The binder covers a patch of 6-hydroxypseudooxynicotine dehydrogenase complex subunit alpha, from Actinomycetes, where helices meet strands and an adjoining loop. This surface mixes hydrophobic side chains with several arginines.

Target sequence: MKAAPFAYVRPATLDDVLAELAGGDGKVLAGGQSLVPVLAMRLGRPGTLVDITAVPALASATVEKDGYRVGAAVRQRAVEHDPAARAVPLIGMAMPFVGHRELRSRGTVCGSLAHADPAAELPAVACCLDARVELAGPAGRRTVPATEFVTGAMSTAAGPEDLVVSVTFPAAAAGEGYGFAEIARRHGDFALAGVVTRVRVGPGGAVTDARLTGFGVSDRPVTRDVTGLFDAGETEHDLRPATAALAEEVVDTGGDTHGSTGYRRRLFGVLAARELSRGLRRARDRRETA

Starting minibinder, 90 residues: SKEIDKFVEAYVDLFEKLRILALAAMKLGEEKGAEKLKKVYEKARKLFEKGSKNPKLIVYFDDVLKKAIDIYRKYVLANHPDHTPEFMLN

In silico complex, binder last:
């Protein structure tokens, strides 16, 4: 059986990409996509596949003055193998969780952000780092912080005719350390509870700033300033009472049984304490070697 | 409760170790070892799900970890003897 008819275009400029997306019928294609998405489109409405790989600015990932910039056509596997991504340690820490090598539904880094799955890893990393998301649409270009880009479950600041052009992740600085962990959902691939942490220390090793993003626990990544939690101490054990209290605030699974919610809160609290303590140790290590 | 807290902490410890082994097997290209380690991970997940009603299931976590370590030694360390994770060194 043949796939349903569709149009394919590969514009050379961003303006032509946006023109093809106008009216809401286009679907973004980043190079060699599997036939599965085309077959799924045949079951729905036929449309235009808009291949964005001919626009150079969309097809590159580079370290720039303000961080590691990843264009819309850049695949997760390409970033995983890019030495330049080492400028952002959290990318390497998160990427092994971003599904198996056989899972292609996310495809690109920007595609994961635009999809905005509440359990997705890359949106949470972007939020924790205060990454910048560049949008292009009918009203022109704009840049938004990741924490303002993700607005709910499968919901973003991008309108139906907007394209996520790039995301820029701040590069690691001296005295910064990171943590990443998640416990998978019942079916193995989705986070039941996940945490991303960034800890900053001053020259003497004291905590000056700490940030935590929870994912898989709400309709969107939940980001908090957690600097004050280190008043309890620096070890996983010391932090546990404070992160247990944080879990009561952050974990909102909506409609789950009270037992499942209780387990998620306990998981979150343990992960948060562990990854804050690890982030602090790593921040001190980076201070010493920078 | 105290029992459930211990169960959850032990599960996080177990899950982290299982993940280290599975990711190392995948990165080293040991597909059969990686597949067997994924099955052990699924067993651990099932024990965790039951733990809300029976936190005494924590007693099986050592057996799950031992099985994962045996798989890793057999299918990964046989060809990559210098890739022993830190948690297995003691």
């Amino acid at each position: 059986m043949k796939a349903a008819p569709f149009a394919y275009v590969r514009p050379a400029t961003l303006d032509d990409v946006l023109a093809e997306l106008a009216g809401g019928d286009g679907k973004v294609l980043a190079g060699g996509q599997s036939l599965v998405p085309v077959l799924a489109m045949r079951l729905g409405r036929p449309g235009t596949l808009v291949d964005i790989t001919a626009v150079p600015a969309l097809a590159s990932a580079t370290v720039e003055k303000d961080g590691y910039r990843v264009g819309a056509a850049v695949r997760q596997r390409a970033v995983e193998h890019d030495p330049a991504a080492r400028a952002v340690p959290l990318i390497g820490m998160a990427m092994p969780f971003v599904g198996h090598r056989e899972l292609r539904s996310r495809g690109t880094v920007c595609g994961s952000l635009a999809h905005a799955d509440p359990a997705a890893e890359l949106p949470a990393v972007a939020c924790c780092l205060d990454a910048r998301v560049e949008l292009a649409g009918p009203a022109g270009r704009r840049t938004v912080p990741a924490t303002e880009f993700v607005t709910g479950a499968m919901s973003t600041a991008a309108g139906p005719e907007d394209l996520v052009v790039s995301v820029t992740f701040p590069a690691a600085a001296a005295g910064e350390g990171y943590g990443f962990a998640e416990i998978a959902r019942r079916h193995g691939d989705f986070a039941l509870a996940g945490v991303v942490t960034r800890v900053r220390v001053g020259p003497g090793g004291a905590v000056t700033d700490a940030r935590l993003t929870g994912f898989g626990v709400s309709d969107r990544p939940v980001t908090r300033d957690v600097t004050g939690l280190f008043d309890a101490g620096e070890t996983e054990h010391d932090l546990r009472p404070a992160t247990a209290a944080l879990a009561e605030e952050v974990v909102d699974t909506g409609g789950d049984t009270h037992g499942s919610t209780g387990y998620r809160r306990r998981l979150f609290g343990v992960l948060a304490a562990r990854e804050l303590s690890r982030g602090l140790r790593r921040a001190r290590d980076r201070r010493e070697t920078a | 409760s105290k029992e459930i807290d211990k169960f959850v902490e032990a599960y996080v410890d177990l899950f982290e170790k299982l993940r280290i082994l599975a990711l190392a097997a995948m990165k080293l290209g040991e597909e059969k070892g990686a597949e067997k380690l994924k099955k052990v991970y699924e067993k651990a997940r099932k024990l965790f799900e039951k733990g809300s009603k029976n936190p005494k299931l924590i007693v099986y976590f050592d057996d799950v970890l031992k099985k994962a370590i045996d798989i890793y030694r057999k299918y990964v360390l046989a060809n990559h003897p210098d890739h022993t994770p830190e948690f297995m060194l003691n």

In the starting design, the binder's first helix lay along the target's helical stretch from Tyr263 to Arg278 and reached target Ile183, Phe97 and His100. Its second helix met target Tyr263 and Arg186. Every effect reported here rests on a rating of a modelled interface, so structures and outcomes alike were computed, not measured. Each mutation was made in the best design so far and compared with it.

## Design 1: Glu86 to Lys

Mutating binder Glu86 to Lys left predicted binding about the same. Neither side chain made a lasting target contact from this loop position, which probably explains why reversing the charge mattered so little. The starting design was retained.

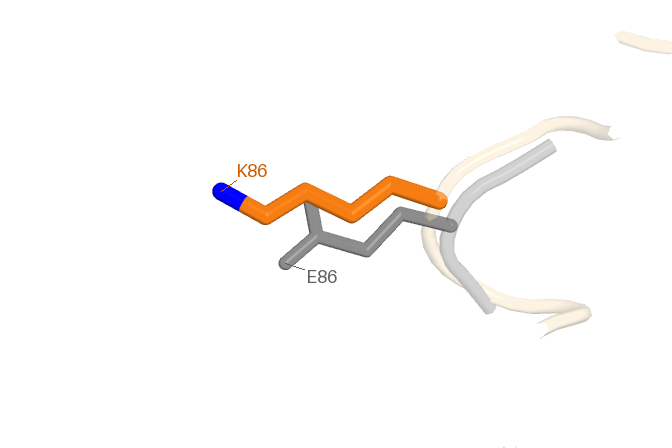
Glu86 to Lys, with the old side chain gray and the new one orange; target residues, otherwise blue, are too distant to appear. Only one of the repeated predictions is pictured each time, with dashes for its possible hydrogen bonds; the text counts only contacts that most of the models share.

## Design 2: Phe15 to Val

Phe15 to Val, in the binder's first helix, was predicted to boost binding and was carried forward. Both side chains rested against Ile183 on a target strand, and binder Val12 now reached that residue too. A smaller side chain may have let the helix settle more comfortably against the strand.

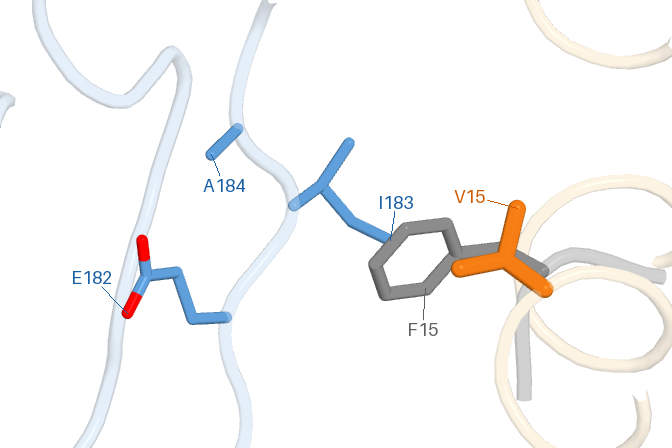
Phe15 to Val beside target Glu182, Ile183 and Ala184.

## Design 3: Arg45 to Phe

With Arg45 changed to Phe in its second helix, the binder ranked far higher and became the best design so far. The arginine had hydrogen-bonded to the backbone of target Arg185 and lain against both Arg185 and Arg186. Phenylalanine stayed against target Arg185 and reached Leu192, while binder Tyr11 gained contact with target Leu267. Removing a positive charge near two arginines and adding hydrophobic contact probably outweighed the lost hydrogen bond.

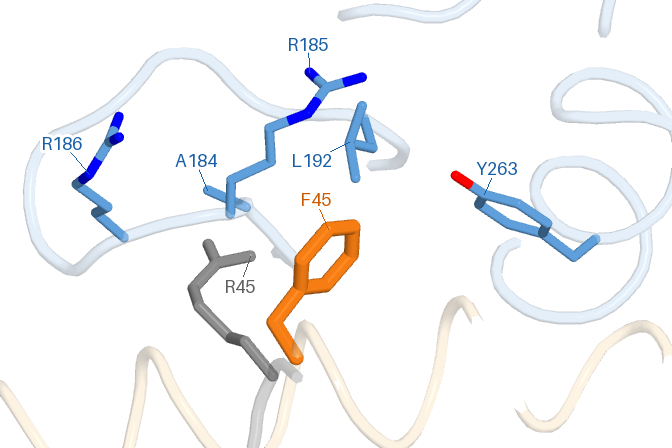
Arg45 to Phe with target Arg185, Arg186, Leu192 and Tyr263.

## Design 4: Met26 to Ile

The predicted effect of Met26 to Ile, in the binder's first helix, was neutral, so methionine stayed. It had only grazed target Arg101 and His187, and isoleucine merely brushed His187, suggesting that little was at stake.

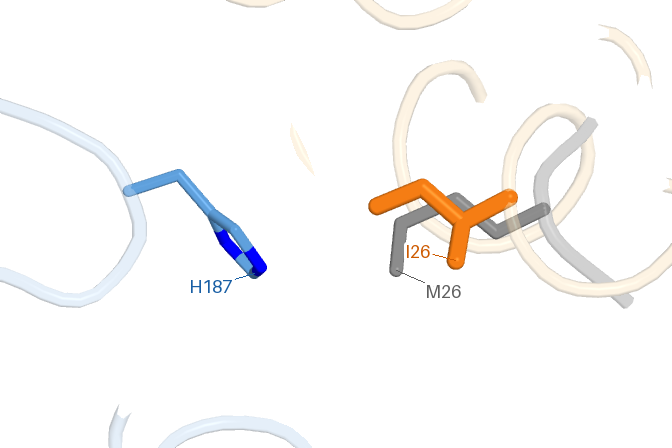
Met26 to Ile near target His187.

## Design 5: Ser52 to Met

The binder carrying Ser52 to Met in its second helix was predicted to bind more tightly, and the mutation was kept. Serine had hardly reached target Tyr263, whereas methionine lay against it. Binder Val12 also regained a contact with target Ile183 that it had lost in design 3. The longer, nonpolar side chain plausibly covered the aromatic ring better.

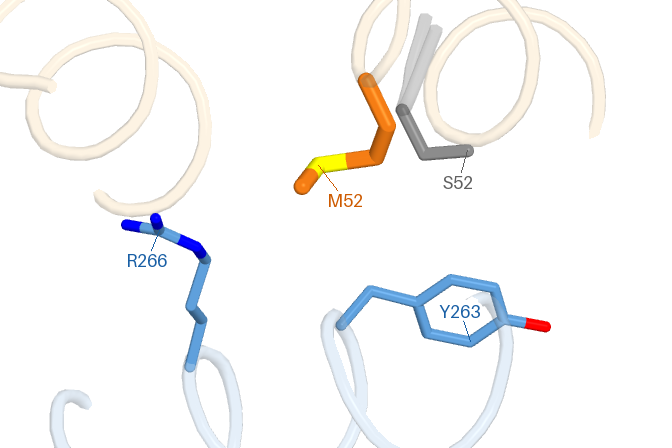
Ser52 to Met beside target Tyr263 and Arg266.

## Design 6: Glu42 to Thr

Glu42 to Thr, in the binder's second helix, ranked about level and was not adopted. Both residues contacted Arg186 in the target loop, so a negative charge here appeared dispensable despite the positive neighbour.

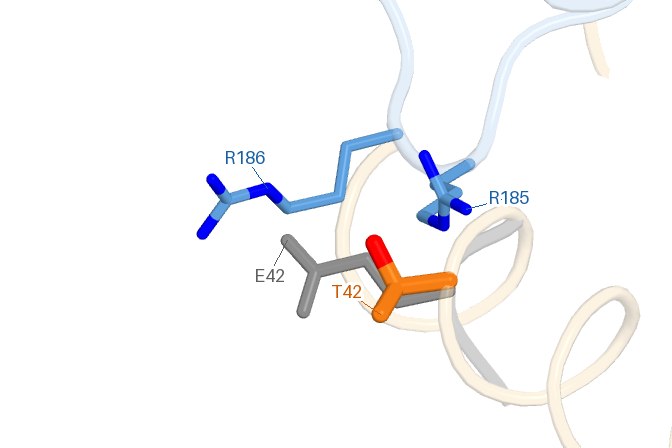
Glu42 to Thr with target Arg185 and Arg186.

## Design 7: Met52 to Trp

Changing binder Met52 to Trp made no appreciable difference to predicted binding. Tryptophan preserved the contact with target Tyr263 and extended to Gly262 and Arg266. Methionine, which was retained, may already have supplied the useful part of that coverage.

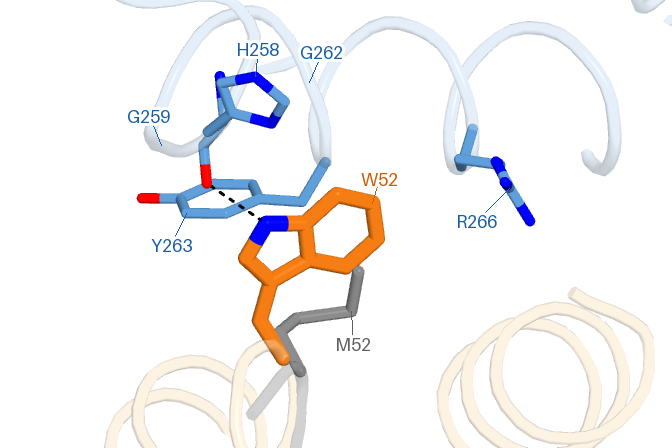
Met52 to Trp with target Gly262, Tyr263 and Arg266.

## Design 8: Lys38 to Leu

Lys38 to Leu, in the second helix, gave a comparable predicted binder and was set aside. Leucine met target His187 as lysine had. Binder Tyr11 and Val12 lost contact with target Ile183, and binder Leu23 with target His187, without evident cost.

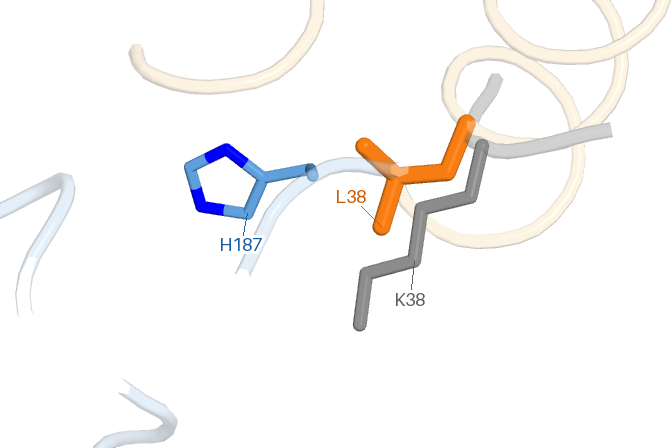
Lys38 to Leu next to target His187.

## Design 9: Ser1 to Met

At the binder's amino terminus, Ser1 to Met had a neutral predicted effect and was not kept. Serine had skimmed target Arg266, and methionine found no consistent partner. Binder Tyr11 and Val12 again parted from target Ile183.

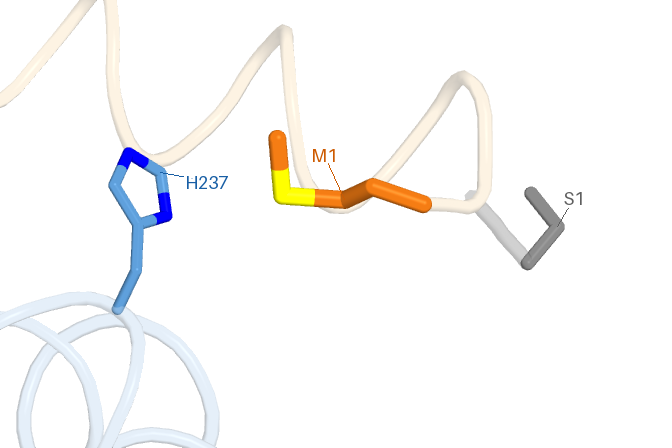
Ser1 to Met with target His237, the old binder overlaid on the new pose.

## Design 10: Tyr60 to Lys

The ranking held steady when Tyr60 was mutated to Lys in the binder's third helix, and tyrosine was retained. Neither residue engaged the target consistently. The contacts of binder Tyr11 and Val12 with target Ile183 lapsed here as well, suggesting that they varied readily between models.

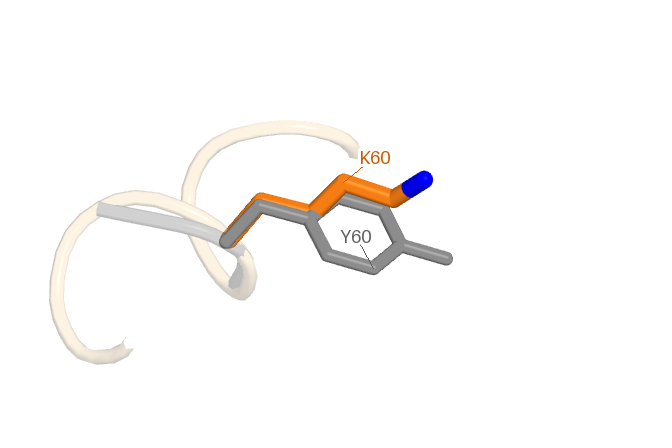
Tyr60 to Lys, with no target residue near enough to be drawn.

## Design 11: Tyr11 to Leu

Tyr11 to Leu, in the binder's first helix, was predicted to diminish binding and was rejected. Tyrosine had spanned target Ile183 and Leu267, but leucine only just reached Leu267. Binder Tyr41 also lost contact with target His187. New contacts from binder Val12 to target Arg274 and from binder Phe45 to target Ile183 did not compensate. Leucine was probably too short to fill the space occupied by the ring.

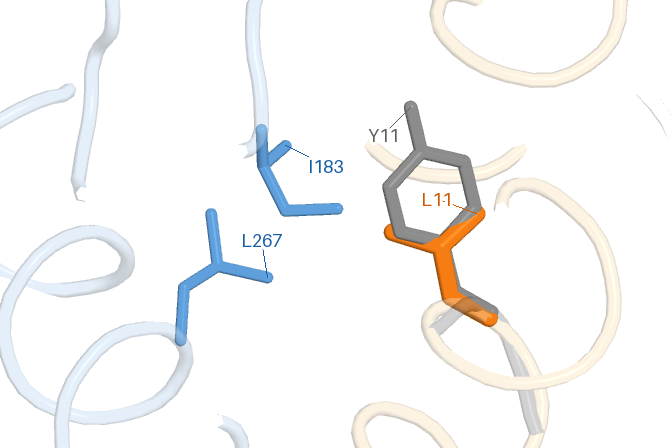
Tyr11 to Leu with target Ile183 and Leu267.

## Design 12: Glu42 to Asp

Shortening binder Glu42 to Asp left predicted binding essentially unchanged, so glutamate stayed. Aspartate remained against target Arg186 and added a hydrogen bond to the backbone of His187. Losses elsewhere may have offset this: binder Asp13 gave up its salt bridge to target Arg274, and binder Leu23 and Met26 no longer met target His187.

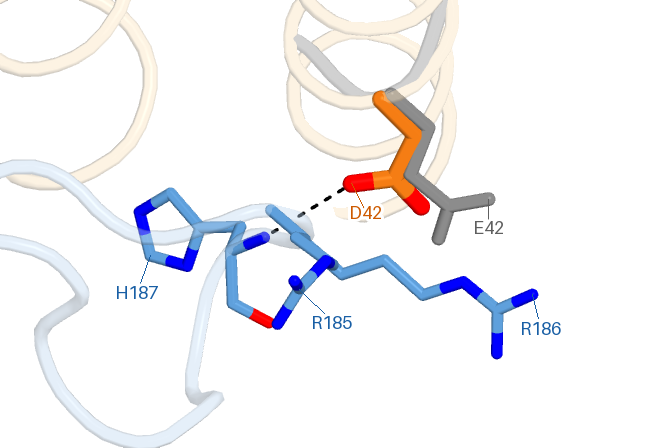
Glu42 to Asp beside target Arg185, Arg186 and His187.

## Design 13: Val15 to Asn

Val15 to Asn produced a better predicted binder, which became the best design so far. Like valine, asparagine contacted target Ile183. Elsewhere, binder Leu23 reached target Phe97 and binder Glu49 reached target Tyr263, although binder Glu16 came near the like-charged target Glu275. A compact polar side chain may suit the strand, but the contacts at position 15 did not themselves explain the gain.

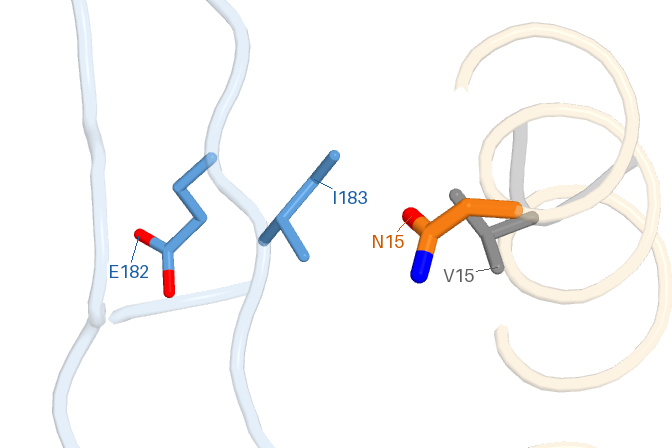
Val15 to Asn beside target Glu182 and Ile183.

## Design 14: Asp5 to Glu

Asp5 to Glu, early in the binder's first helix, ranked about the same and was not carried forward. The longer acid exchanged a salt bridge with target Arg266 for one with target Arg240, apparently an even trade.

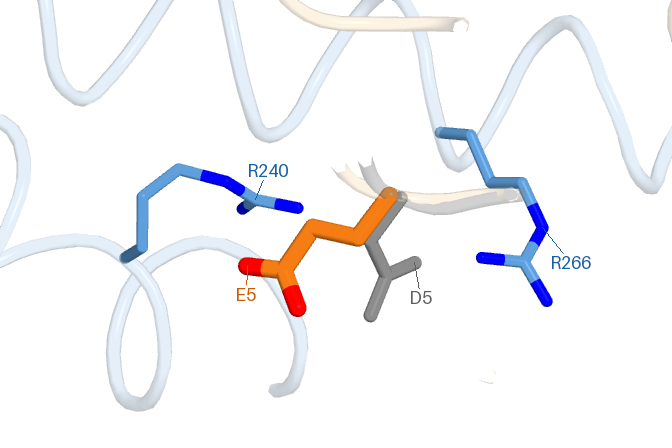
Asp5 to Glu with target Arg240 and Arg266.

## Design 15: Arg19 to Gln

Predicted binding was similar after mutation of Arg19 to Gln in the binder's first helix, and arginine was retained. Glutamine kept the contact with target Phe97, lost that with His187 and hydrogen-bonded to the backbone of target Glu182. The gain and loss may have cancelled.

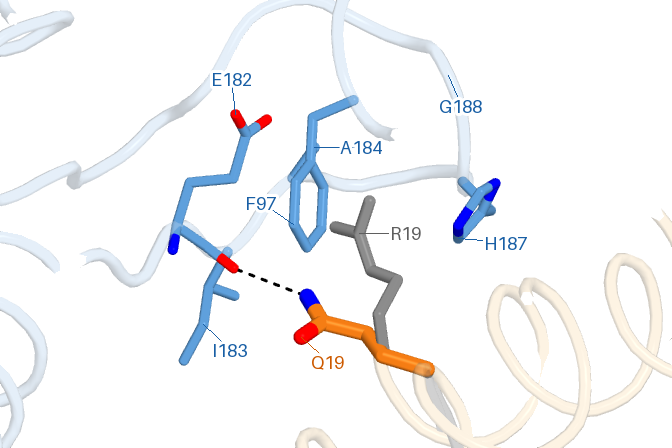
Arg19 to Gln with target Phe97, Glu182 and His187.

## Design 16: Val12 to Tyr

With Val12 mutated to Tyr in its first helix, the binder was predicted to bind far more weakly, so valine stayed. Valine had sat against target Ile183 and Val270. Tyrosine also reached target Ala181, Leu271 and Arg274 and hydrogen-bonded to Glu275, while binder Leu23 lost contact with target Phe97. Despite its added contacts, the bulky ring probably crowded a snug site and disturbed the seating of the helix.

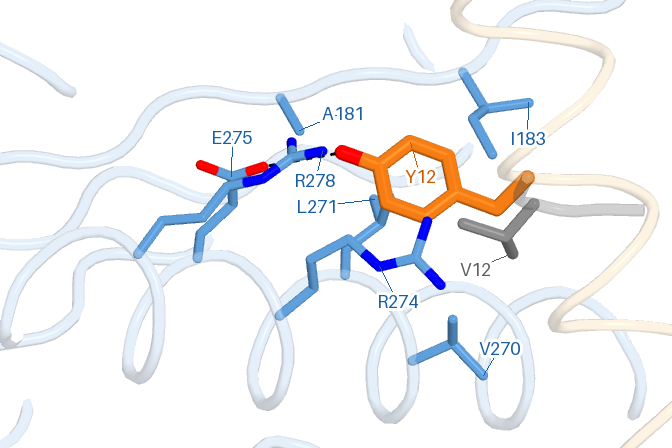
Val12 to Tyr among target Ala181, Ile183, Val270, Leu271, Arg274 and Glu275.

## The resulting interface

Design 13 was the best overall. It combined Phe15 to Asn (by way of Val), Arg45 to Phe and Ser52 to Met, ranked far above the start, and had a confidently predicted interface.

Final sequence: SKEIDKFVEAYVDLNEKLRILALAAMKLGEEKGAEKLKKVYEKAFKLFEKGMKNPKLIVYFDDVLKKAIDIYRKYVLANHPDHTPEFMLN

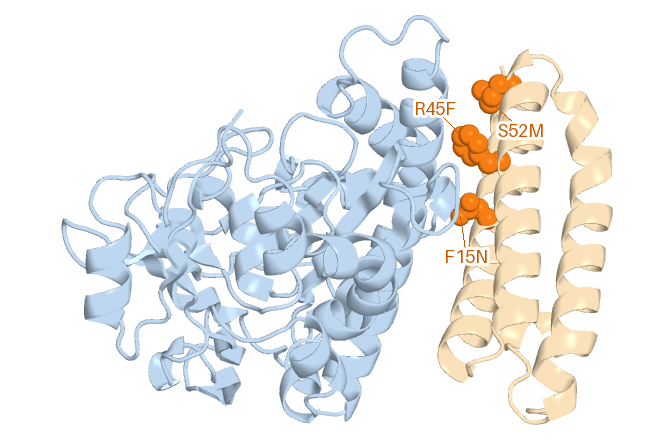
The final complex, with the target pale blue, the binder pale orange and the side chains that differ from the start as orange spheres.

The predictions favored a binder that covers target Ile183, Leu192, Tyr263, Leu267 and Val270 with side chains of fitting size. On the binder's first helix, this meant an aromatic residue at 11, a small one at 12 and a compact one at 15, where Asn outranked Val and Val outranked Phe. On the second helix, it meant Phe at 45, against target Arg185 and Leu192, and a sizeable nonpolar residue at 52, either Met or Trp, against target Tyr263.

Around this core, binder Asp5, Glu9, Asp13 and Glu16 formed modelled salt bridges with the target's Arg266, Arg240, Arg274 and Arg278, although no mutation removed these charges to test their value. The substitutions tried at binder positions 1, 5, 19, 26, 38, 42, 60 and 86 made little difference. The predictions argued against shrinking binder Tyr11 to Leu, placing bulky rings at 12 or 15, and putting arginine at 45 beside the target's positively charged loop.